Shaping a minibinder for TerB

The surface this binder covers on TerB, a tellurite resistance protein from Bacillaceae, is mostly one face of a helix, where valine and tyrosine sit among lysines and glutamates, plus a nearby phenylalanine and loop. All structures and shifts in binding described here come from computation, not experiment.

The target sequence: MFLNVLTQNEKETFLLLAHQIAKSNGILDEKEQKMLEEYRNEMDITTKVQLEDTQDVKNLIKNFESDKSKRIAFLEGLAVAFADGIYHEEQKQLIEELKNDFNITEEDYQNFKSWIVKSNYMYEQAEKLIEV

The starting binder, 73 residues long: ESELARRARRALARARSMDEQQRVAYEYLEEAAAVGMAMDDPDSGATLADDEDMIRLLMDLIFLLRRLRRLAQ

Predicted starting complex, target first:
Amino acid sequence: MFLNVLTQNEKETFLLLAHQIAKSNGILDEKEQKMLEEYRNEMDITTKVQLEDTQDVKNLIKNFESDKSKRIAFLEGLAVAFADGIYHEEQKQLIEELKNDFNITEEDYQNFKSWIVKSNYMYEQAEKLIEV
Amino acid sequence: ESELARRARRALARARSMDEQQRVAYEYLEEAAAVGMAMDDPDSGATLADDEDMIRLLMDLIFLLRRLRRLAQ
Repeated sequence: MFLNVLTQNEKETFLLLAHQIAKSNGILDEKEQKMLEEYRNEMDITTKVQLEDTQDVKNLIKNFESDKSKRIAFLEGLAVAFADGIYHEEQKQLIEELKNDFNITEEDYQNFKSWIVKSNYMYEQAEKLIEV
Repeated sequence: ESELARRARRALARARSMDEQQRVAYEYLEEAAAVGMAMDDPDSGATLADDEDMIRLLMDLIFLLRRLRRLAQ
């Protein structure tokens, strides 16, 4: 998981970004809360992050301090969008905003998208191997 | 929507238990993955990333399998 490379402030910012992406998908509140709790656990976030007053995405992006952290946040945010398994028109618009704001080229986007699908498939193959 | 996606959707709609849903989802995931991974042949000129319908099918099946595993706990 790449999120552990982020600073604490960037990790908390990522939770806000993931919330915005999940809301654009129309995810049910219960499913979203489970997803965010999993991210909290993986990132070791113990603070309470306020989700109700999320800022505009452009303001969130400023909190990622390097090109590497921005690319990490974009890749992991794209994985959140794929967690629904859906390319909705609303998600496409948000993803386009993220690409522009994070300075992600179309080539990078295609490579990240392919990697997410392939990595998720390989993880499912591993899950099958460890079931006894 | 491809024929593979239609077949998967119909088979999942007929599934009558979580065990059957899991079995069906896994079988179609393996079939979809075989097709999708073949697209990334450098000689073909195609990439998986360009086939949004295939990406959607693969991810839908993967996340269905994850949901079924979580519910079985």

The binder meets TerB with its second and third helices. Each mutant makes substitutions in the current lead, initially the starting binder, and is compared with it.

Q: On the third helix, Leu48 rests against target Val117 and Lys118, while Arg66 hydrogen bonds to target Asn120 and forms a salt bridge with Glu124. What does Leu48Val + Arg66Glu do?

A: It is predicted to weaken binding greatly, and no reliable bound structure emerges. Glutamate probably repels target Glu124, though the shorter valine may also lose packing.

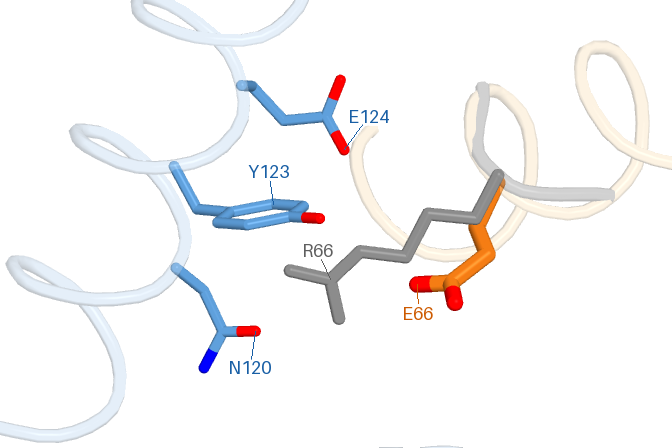
Arg66Glu near target Asn120 and Glu124, with the old side chain gray, the new one orange and target residues blue. Here and below, any dashes link polar atoms that lie close in one sampled model; the text counts only contacts that most of the models share.

Q: The binder's Leu29 and Glu30, on the second helix, hold target Tyr121 by packing and a hydrogen bond, respectively. Its Ala49 meets target Gln110 and Lys113. How does Leu29Ala + Glu30Leu + Ala49Thr fare?

A: This mutant is far inferior by the score, and its placement is uncertain. Alanine offers less surface and leucine's side chain cannot hydrogen bond, so the hold on the tyrosine plausibly loosens.

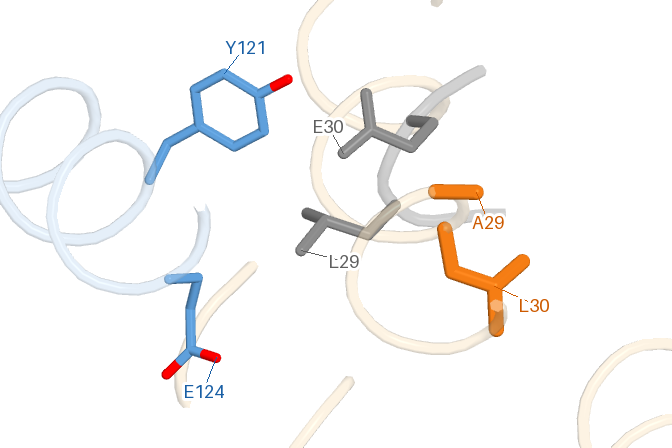
Leu29Ala + Glu30Leu beside target Tyr121 and Glu124.

Q: Binder Arg56 grazes target Gly85 and Tyr87, whereas Ile62 nestles among target Asn120, Tyr121 and Glu124. What about Arg56Trp + Ile62Val?

A: The pair is predicted to weaken binding. With no dependable structure, either added bulk by the loop or lost packing against the helix could be responsible.

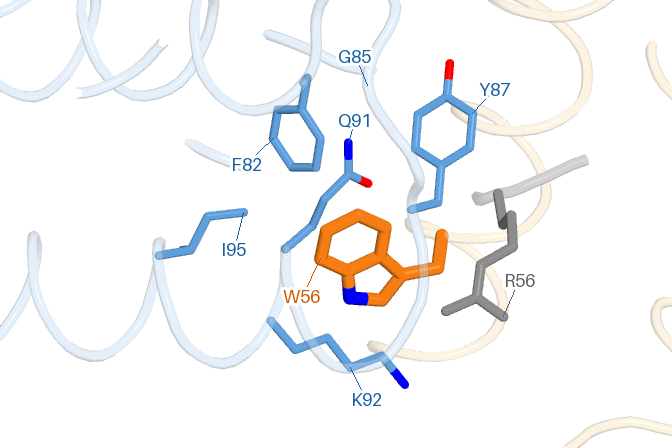
Arg56Trp with target Phe82, Gly85 and Tyr87.

Q: And if those same residues, facing the target's loop and helix, change by Arg56His + Ile62Asn?

A: Predicted binding weakens sharply, leaving no clear bound arrangement. Polar asparagine may be a poor replacement for a hydrocarbon against target Tyr121, although histidine's share is unknown.

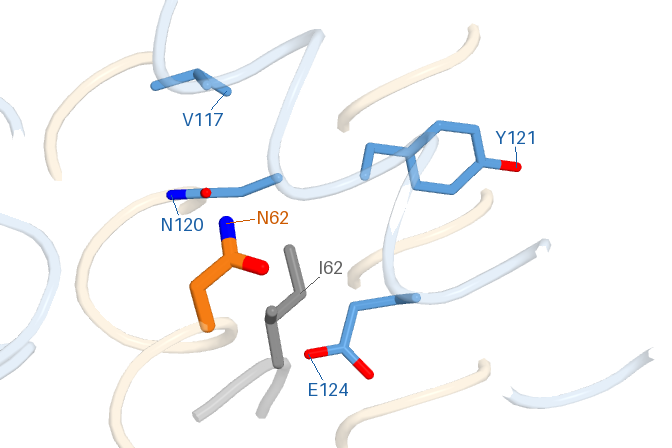
Ile62Asn among target Asn120, Tyr121 and Glu124.

Q: Binder Glu52 pairs with target Lys92 and Lys113, Ile62 touches target Tyr121, and Arg67 lies near the like charge of target Lys31. What comes of Glu52Tyr + Ile62Tyr + Arg67Tyr?

A: By the score it is far inferior, with no trustworthy contacts to inspect. Lost salt bridges or crowding at position 62 could outweigh any relief from repulsion.

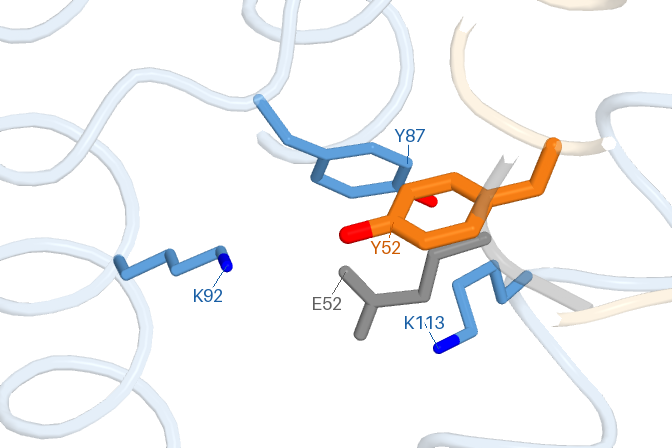
Glu52Tyr near target Tyr87, Lys92 and Lys113.

Q: What happens with Ala33Val + Arg66Tyr, where the alanine lies against target Tyr121 and the arginine bonds to target Asn120 and Glu124?

A: Binding is predicted to weaken greatly, and the complex is unresolved. Tyrosine cannot supply arginine's charge, and valine may be too large for the alanine's space.

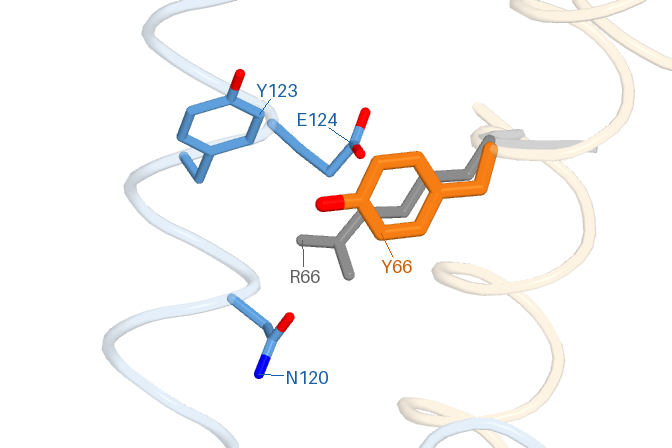
Arg66Tyr beside target Asn120, Tyr123 and Glu124.

Q: Leu48Phe + Glu52Arg enlarges a residue touching target Val117 and reverses a charge paired with target Lys92 and Lys113. How does it compare?

A: It is far inferior by the score and cannot be placed reliably. Arginine facing lysines is a likely cost, and the phenyl ring may also fit poorly.

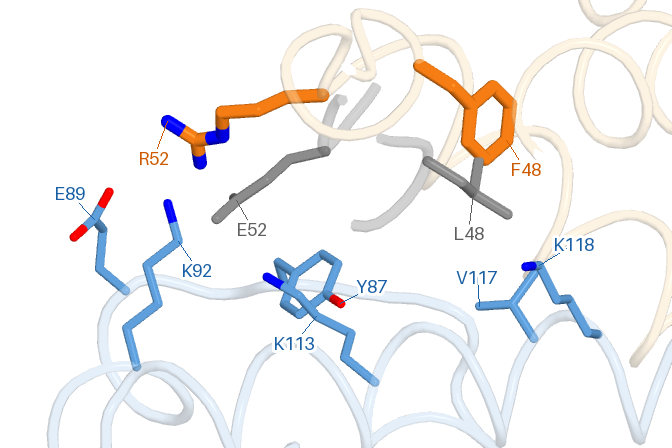
Leu48Phe + Glu52Arg with target Lys92, Lys113, Val117 and Lys118.

Q: Leu58, on the binder's third helix, leans on target Val117. Does Leu58Ile matter?

A: Yes, it is predicted to strengthen binding and becomes the current lead. Isoleucine keeps that contact, and binder Glu30 now also packs against target Tyr121. Branching nearer the backbone may subtly adjust how the helices sit.

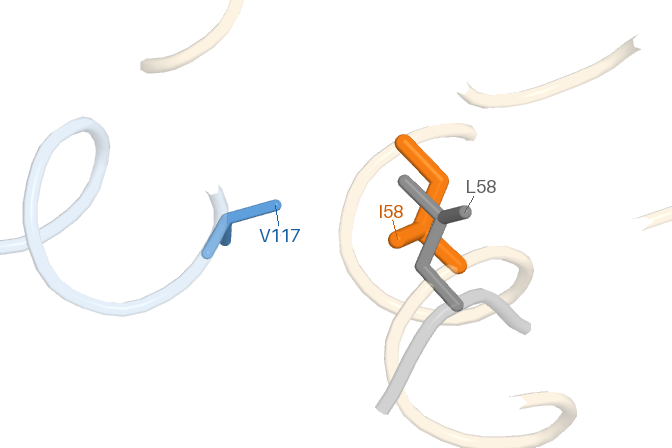
Leu58Ile next to target Val117.

Q: Binder Tyr26 lies along target Lys128. Arg69 now forms salt bridges with target Glu124 and Glu131 and touches Glu127. What does Tyr26Trp + Arg69Val bring?

A: It brings a large predicted weakening of binding, with no credible complex. Removing a positive charge from this acidic patch is a plausible cause, though tryptophan may contribute.

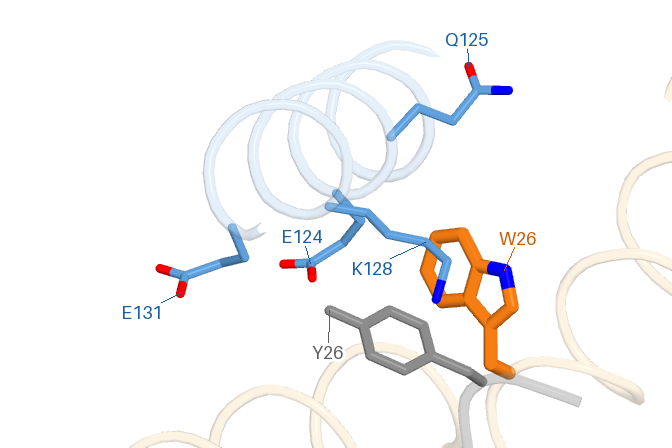
Tyr26Trp near target Gln125 and Lys128.

Q: Binder Glu30 bonds to target Tyr121, and Met59 fits among target Phe82, Val117 and Asn120. How does Glu30Arg + Met59Trp do?

A: The mutant is inferior by the score. Tryptophan also reaches target Gly85 and Ile116, but binder Ile55 and Phe63 lose target Phe82, and Arg30 only skims target Tyr121. The large ring may displace its neighbours while the arginine forfeits a hydrogen bond.

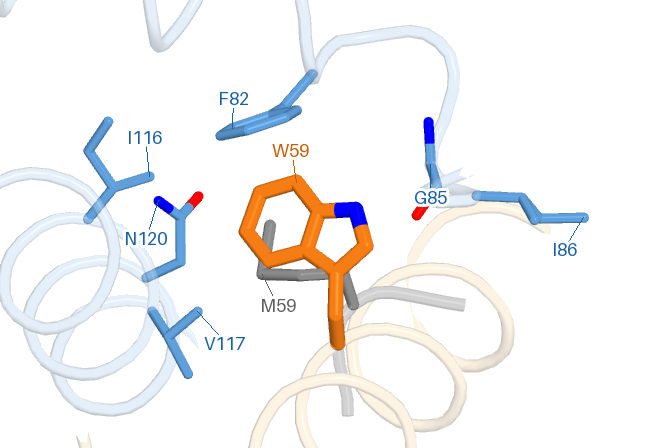
Met59Trp among target Phe82, Gly85, Ile116 and Val117.

Q: Glu30Asp + Ala49Lys + Asp60Pro changes a partner of target Tyr121, an alanine against target Gln110 and Lys113, and an aspartate brushing the target loop. What follows?

A: Predicted binding is much weaker, and the binding geometry is unclear. Proline can disrupt the third helix, and lysine may repel target Lys113, so this says little about Asp30 alone.

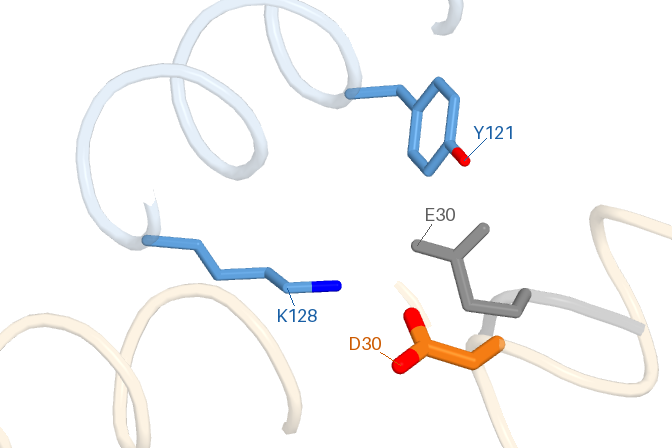
Glu30Asp beside target Tyr121 and Lys128.

Q: Binder Leu65 scarcely reaches target Glu124, while Arg69 pairs with it and with target Glu131. What is the effect of Leu65Arg + Arg69Lys?

A: It is predicted to weaken binding. Yet both new residues form salt bridges with target Glu124, and the lysine also pairs with target Glu127 and Glu131. Binder Met59 loses target Phe82, but the contacts do not clearly explain the result.

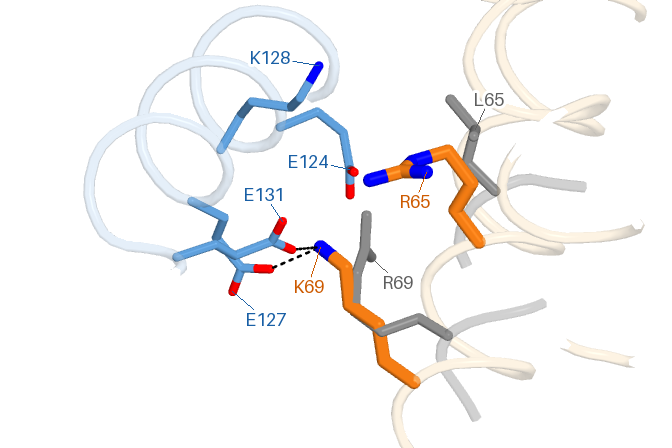
Leu65Arg + Arg69Lys facing target Glu124, Glu127 and Glu131.

Q: Binder Asp53 has no lasting target contact, and Ile62 sits against target Asn120, Tyr121 and Glu124. Where does Asp53Glu + Ile62Val land?

A: It comes out inferior by the score. Glu53 still has no partner, while binder Val62 and Glu30 both lose target Tyr121. Trimming the isoleucine is the likelier cause, though it is not tested alone.

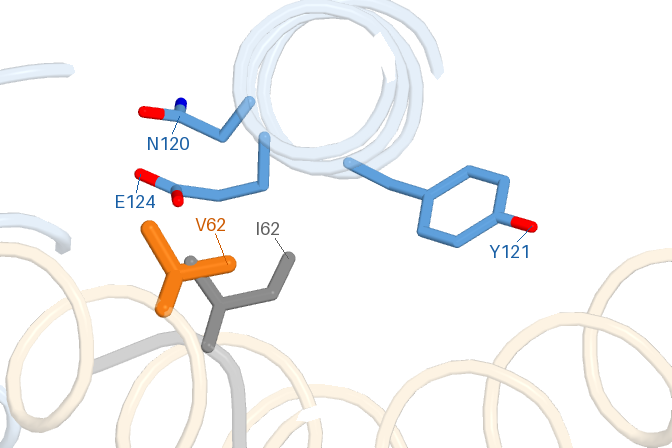
Ile62Val with target Asn120, Tyr121 and Glu124.

Q: In the current lead, Glu52 and Asp60 just brush target Lys92 and the loop, respectively, while Arg66 bonds to target Asn120 and Glu124. What of Glu52Lys + Asp60Ser + Arg66Tyr?

A: This combination is predicted to weaken binding severely and yields no convincing structure. Every mutant replacing Arg66 has fared badly, suggesting that its bonds matter, although other substitutions always came along.

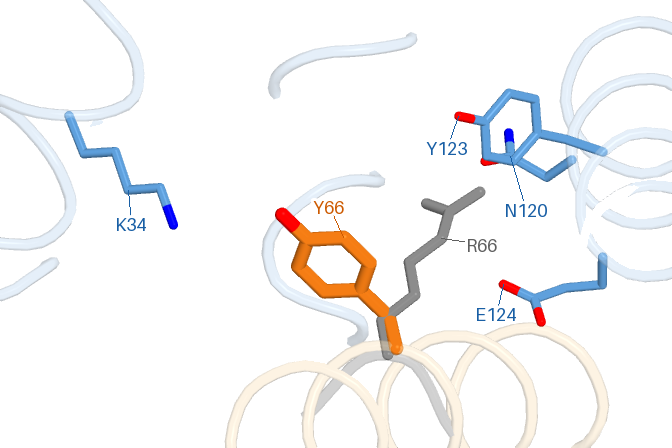
Arg66Tyr near target Lys34, Asn120 and Glu124.

Q: Binder Phe63 covers target Phe82 and Ala83. What does Phe63Asn change?

A: Predicted binding is about the same, and the current lead stays. Asparagine hydrogen bonds to the backbone of target Phe82, perhaps compensating for the lost ring.

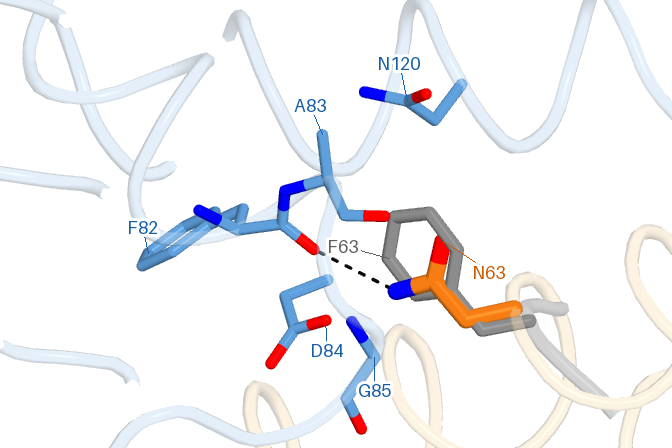
Phe63Asn beside target Phe82 and Ala83.

Q: How about Arg69Ser alone, at the residue that spans target Glu124, Glu127 and Glu131?

A: It is far inferior by the score. Serine hardly reaches target Glu131, the salt bridges vanish, and binder Glu30 stops packing against target Tyr121. This patch appears to need a long, positive side chain.

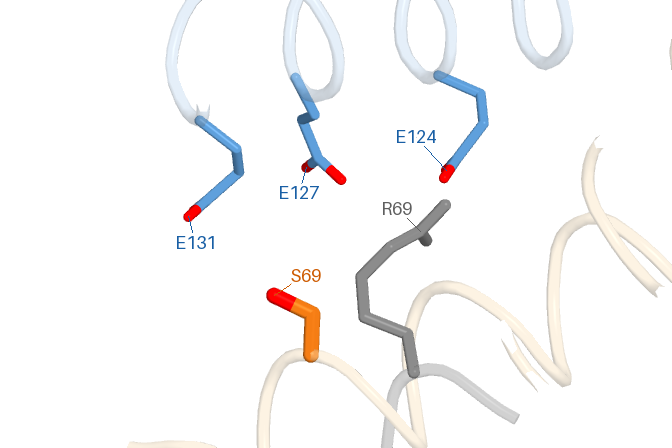
Arg69Ser with target Glu124, Glu127 and Glu131.

Q: Binder Glu30 holds target Tyr121, Asp51 has no consistent partner, and Ile55 contacts target Phe82 and Val117. What results from Glu30Asp + Asp51Arg + Ile55Glu?

A: The mutant is superior by the score, and all three substitutions carry forward. Asp30 keeps the hydrogen bond and adds a salt bridge to target Lys128. Glu55 pairs with target Lys113 while still touching Val117, and Arg51 only grazes target Ser114. Matching acids to lysines probably helps, but neighbouring contacts also shift, and no substitution can take sole credit.

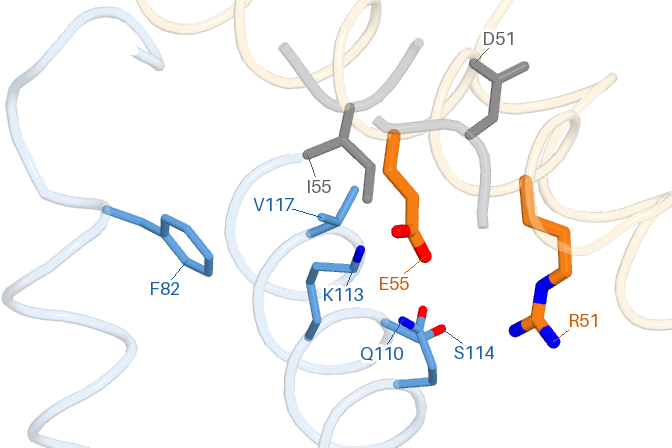
Asp51Arg + Ile55Glu near target Lys113, Ser114 and Val117.

Q: Neither Asp19 nor Gly36, on the binder's second helix, steadily touches the target. What does Asp19Glu + Gly36Tyr do?

A: It is predicted to strengthen binding and becomes the current lead. Tyr36 hydrogen bonds to target Ser114 and lies against Val117 and Lys118, while binder Glu19 remains unengaged. The tyrosine plausibly fills unused space, though both substitutions could also favor the helix, and their effects are not separated.

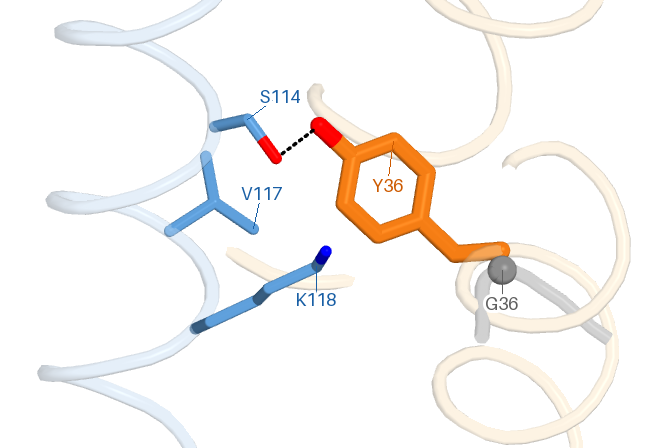
Gly36Tyr beside target Ser114, Val117 and Lys118.

The best design overall carries Asp19Glu + Glu30Asp + Gly36Tyr + Asp51Arg + Ile55Glu + Leu58Ile. It is far superior to the start by the score, with a confidently modelled interface.

Its sequence: ESELARRARRALARARSMEEQQRVAYEYLDEAAAVYMAMDDPDSGATLADREDMERLIMDLIFLLRRLRRLAQ

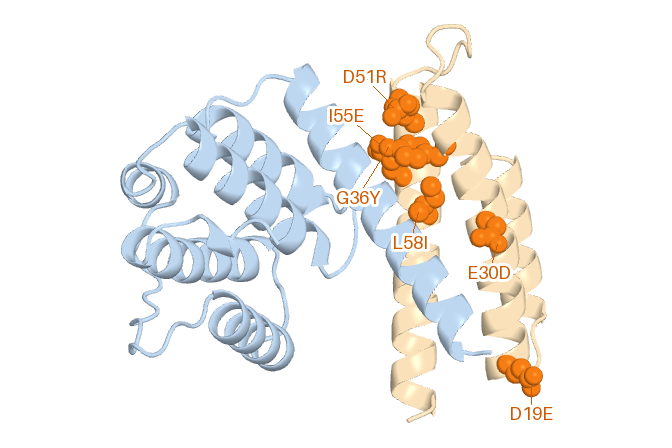
The final complex, with the target pale blue, the binder pale orange and side chains that differ from the start as orange spheres.

The predictions favor a closely fitted core over target Val117 and Tyr121, built from binder Leu29, Ala33, Ile58, Met59 and Ile62. Shape seems to matter: isoleucine is preferred to leucine at 58, and mutants with smaller, polar or aromatic residues at 62 all fall behind, albeit with other substitutions present. Tyrosine at 36 extends this packing and adds a hydrogen bond, while position 63 accepts phenylalanine or asparagine.

Around that core, they favor complementary charges: acids at binder positions 30, 40 and 55 for target Lys128, Lys118 and Lys113, and arginines at 66 and 69 for the acidic patch around target Glu124. They argue most directly against a short, neutral residue at 69. More tentatively, they disfavor replacing binder Arg66, putting positive charge at 49 or 52, enlarging 59 to tryptophan, or placing proline within the third helix.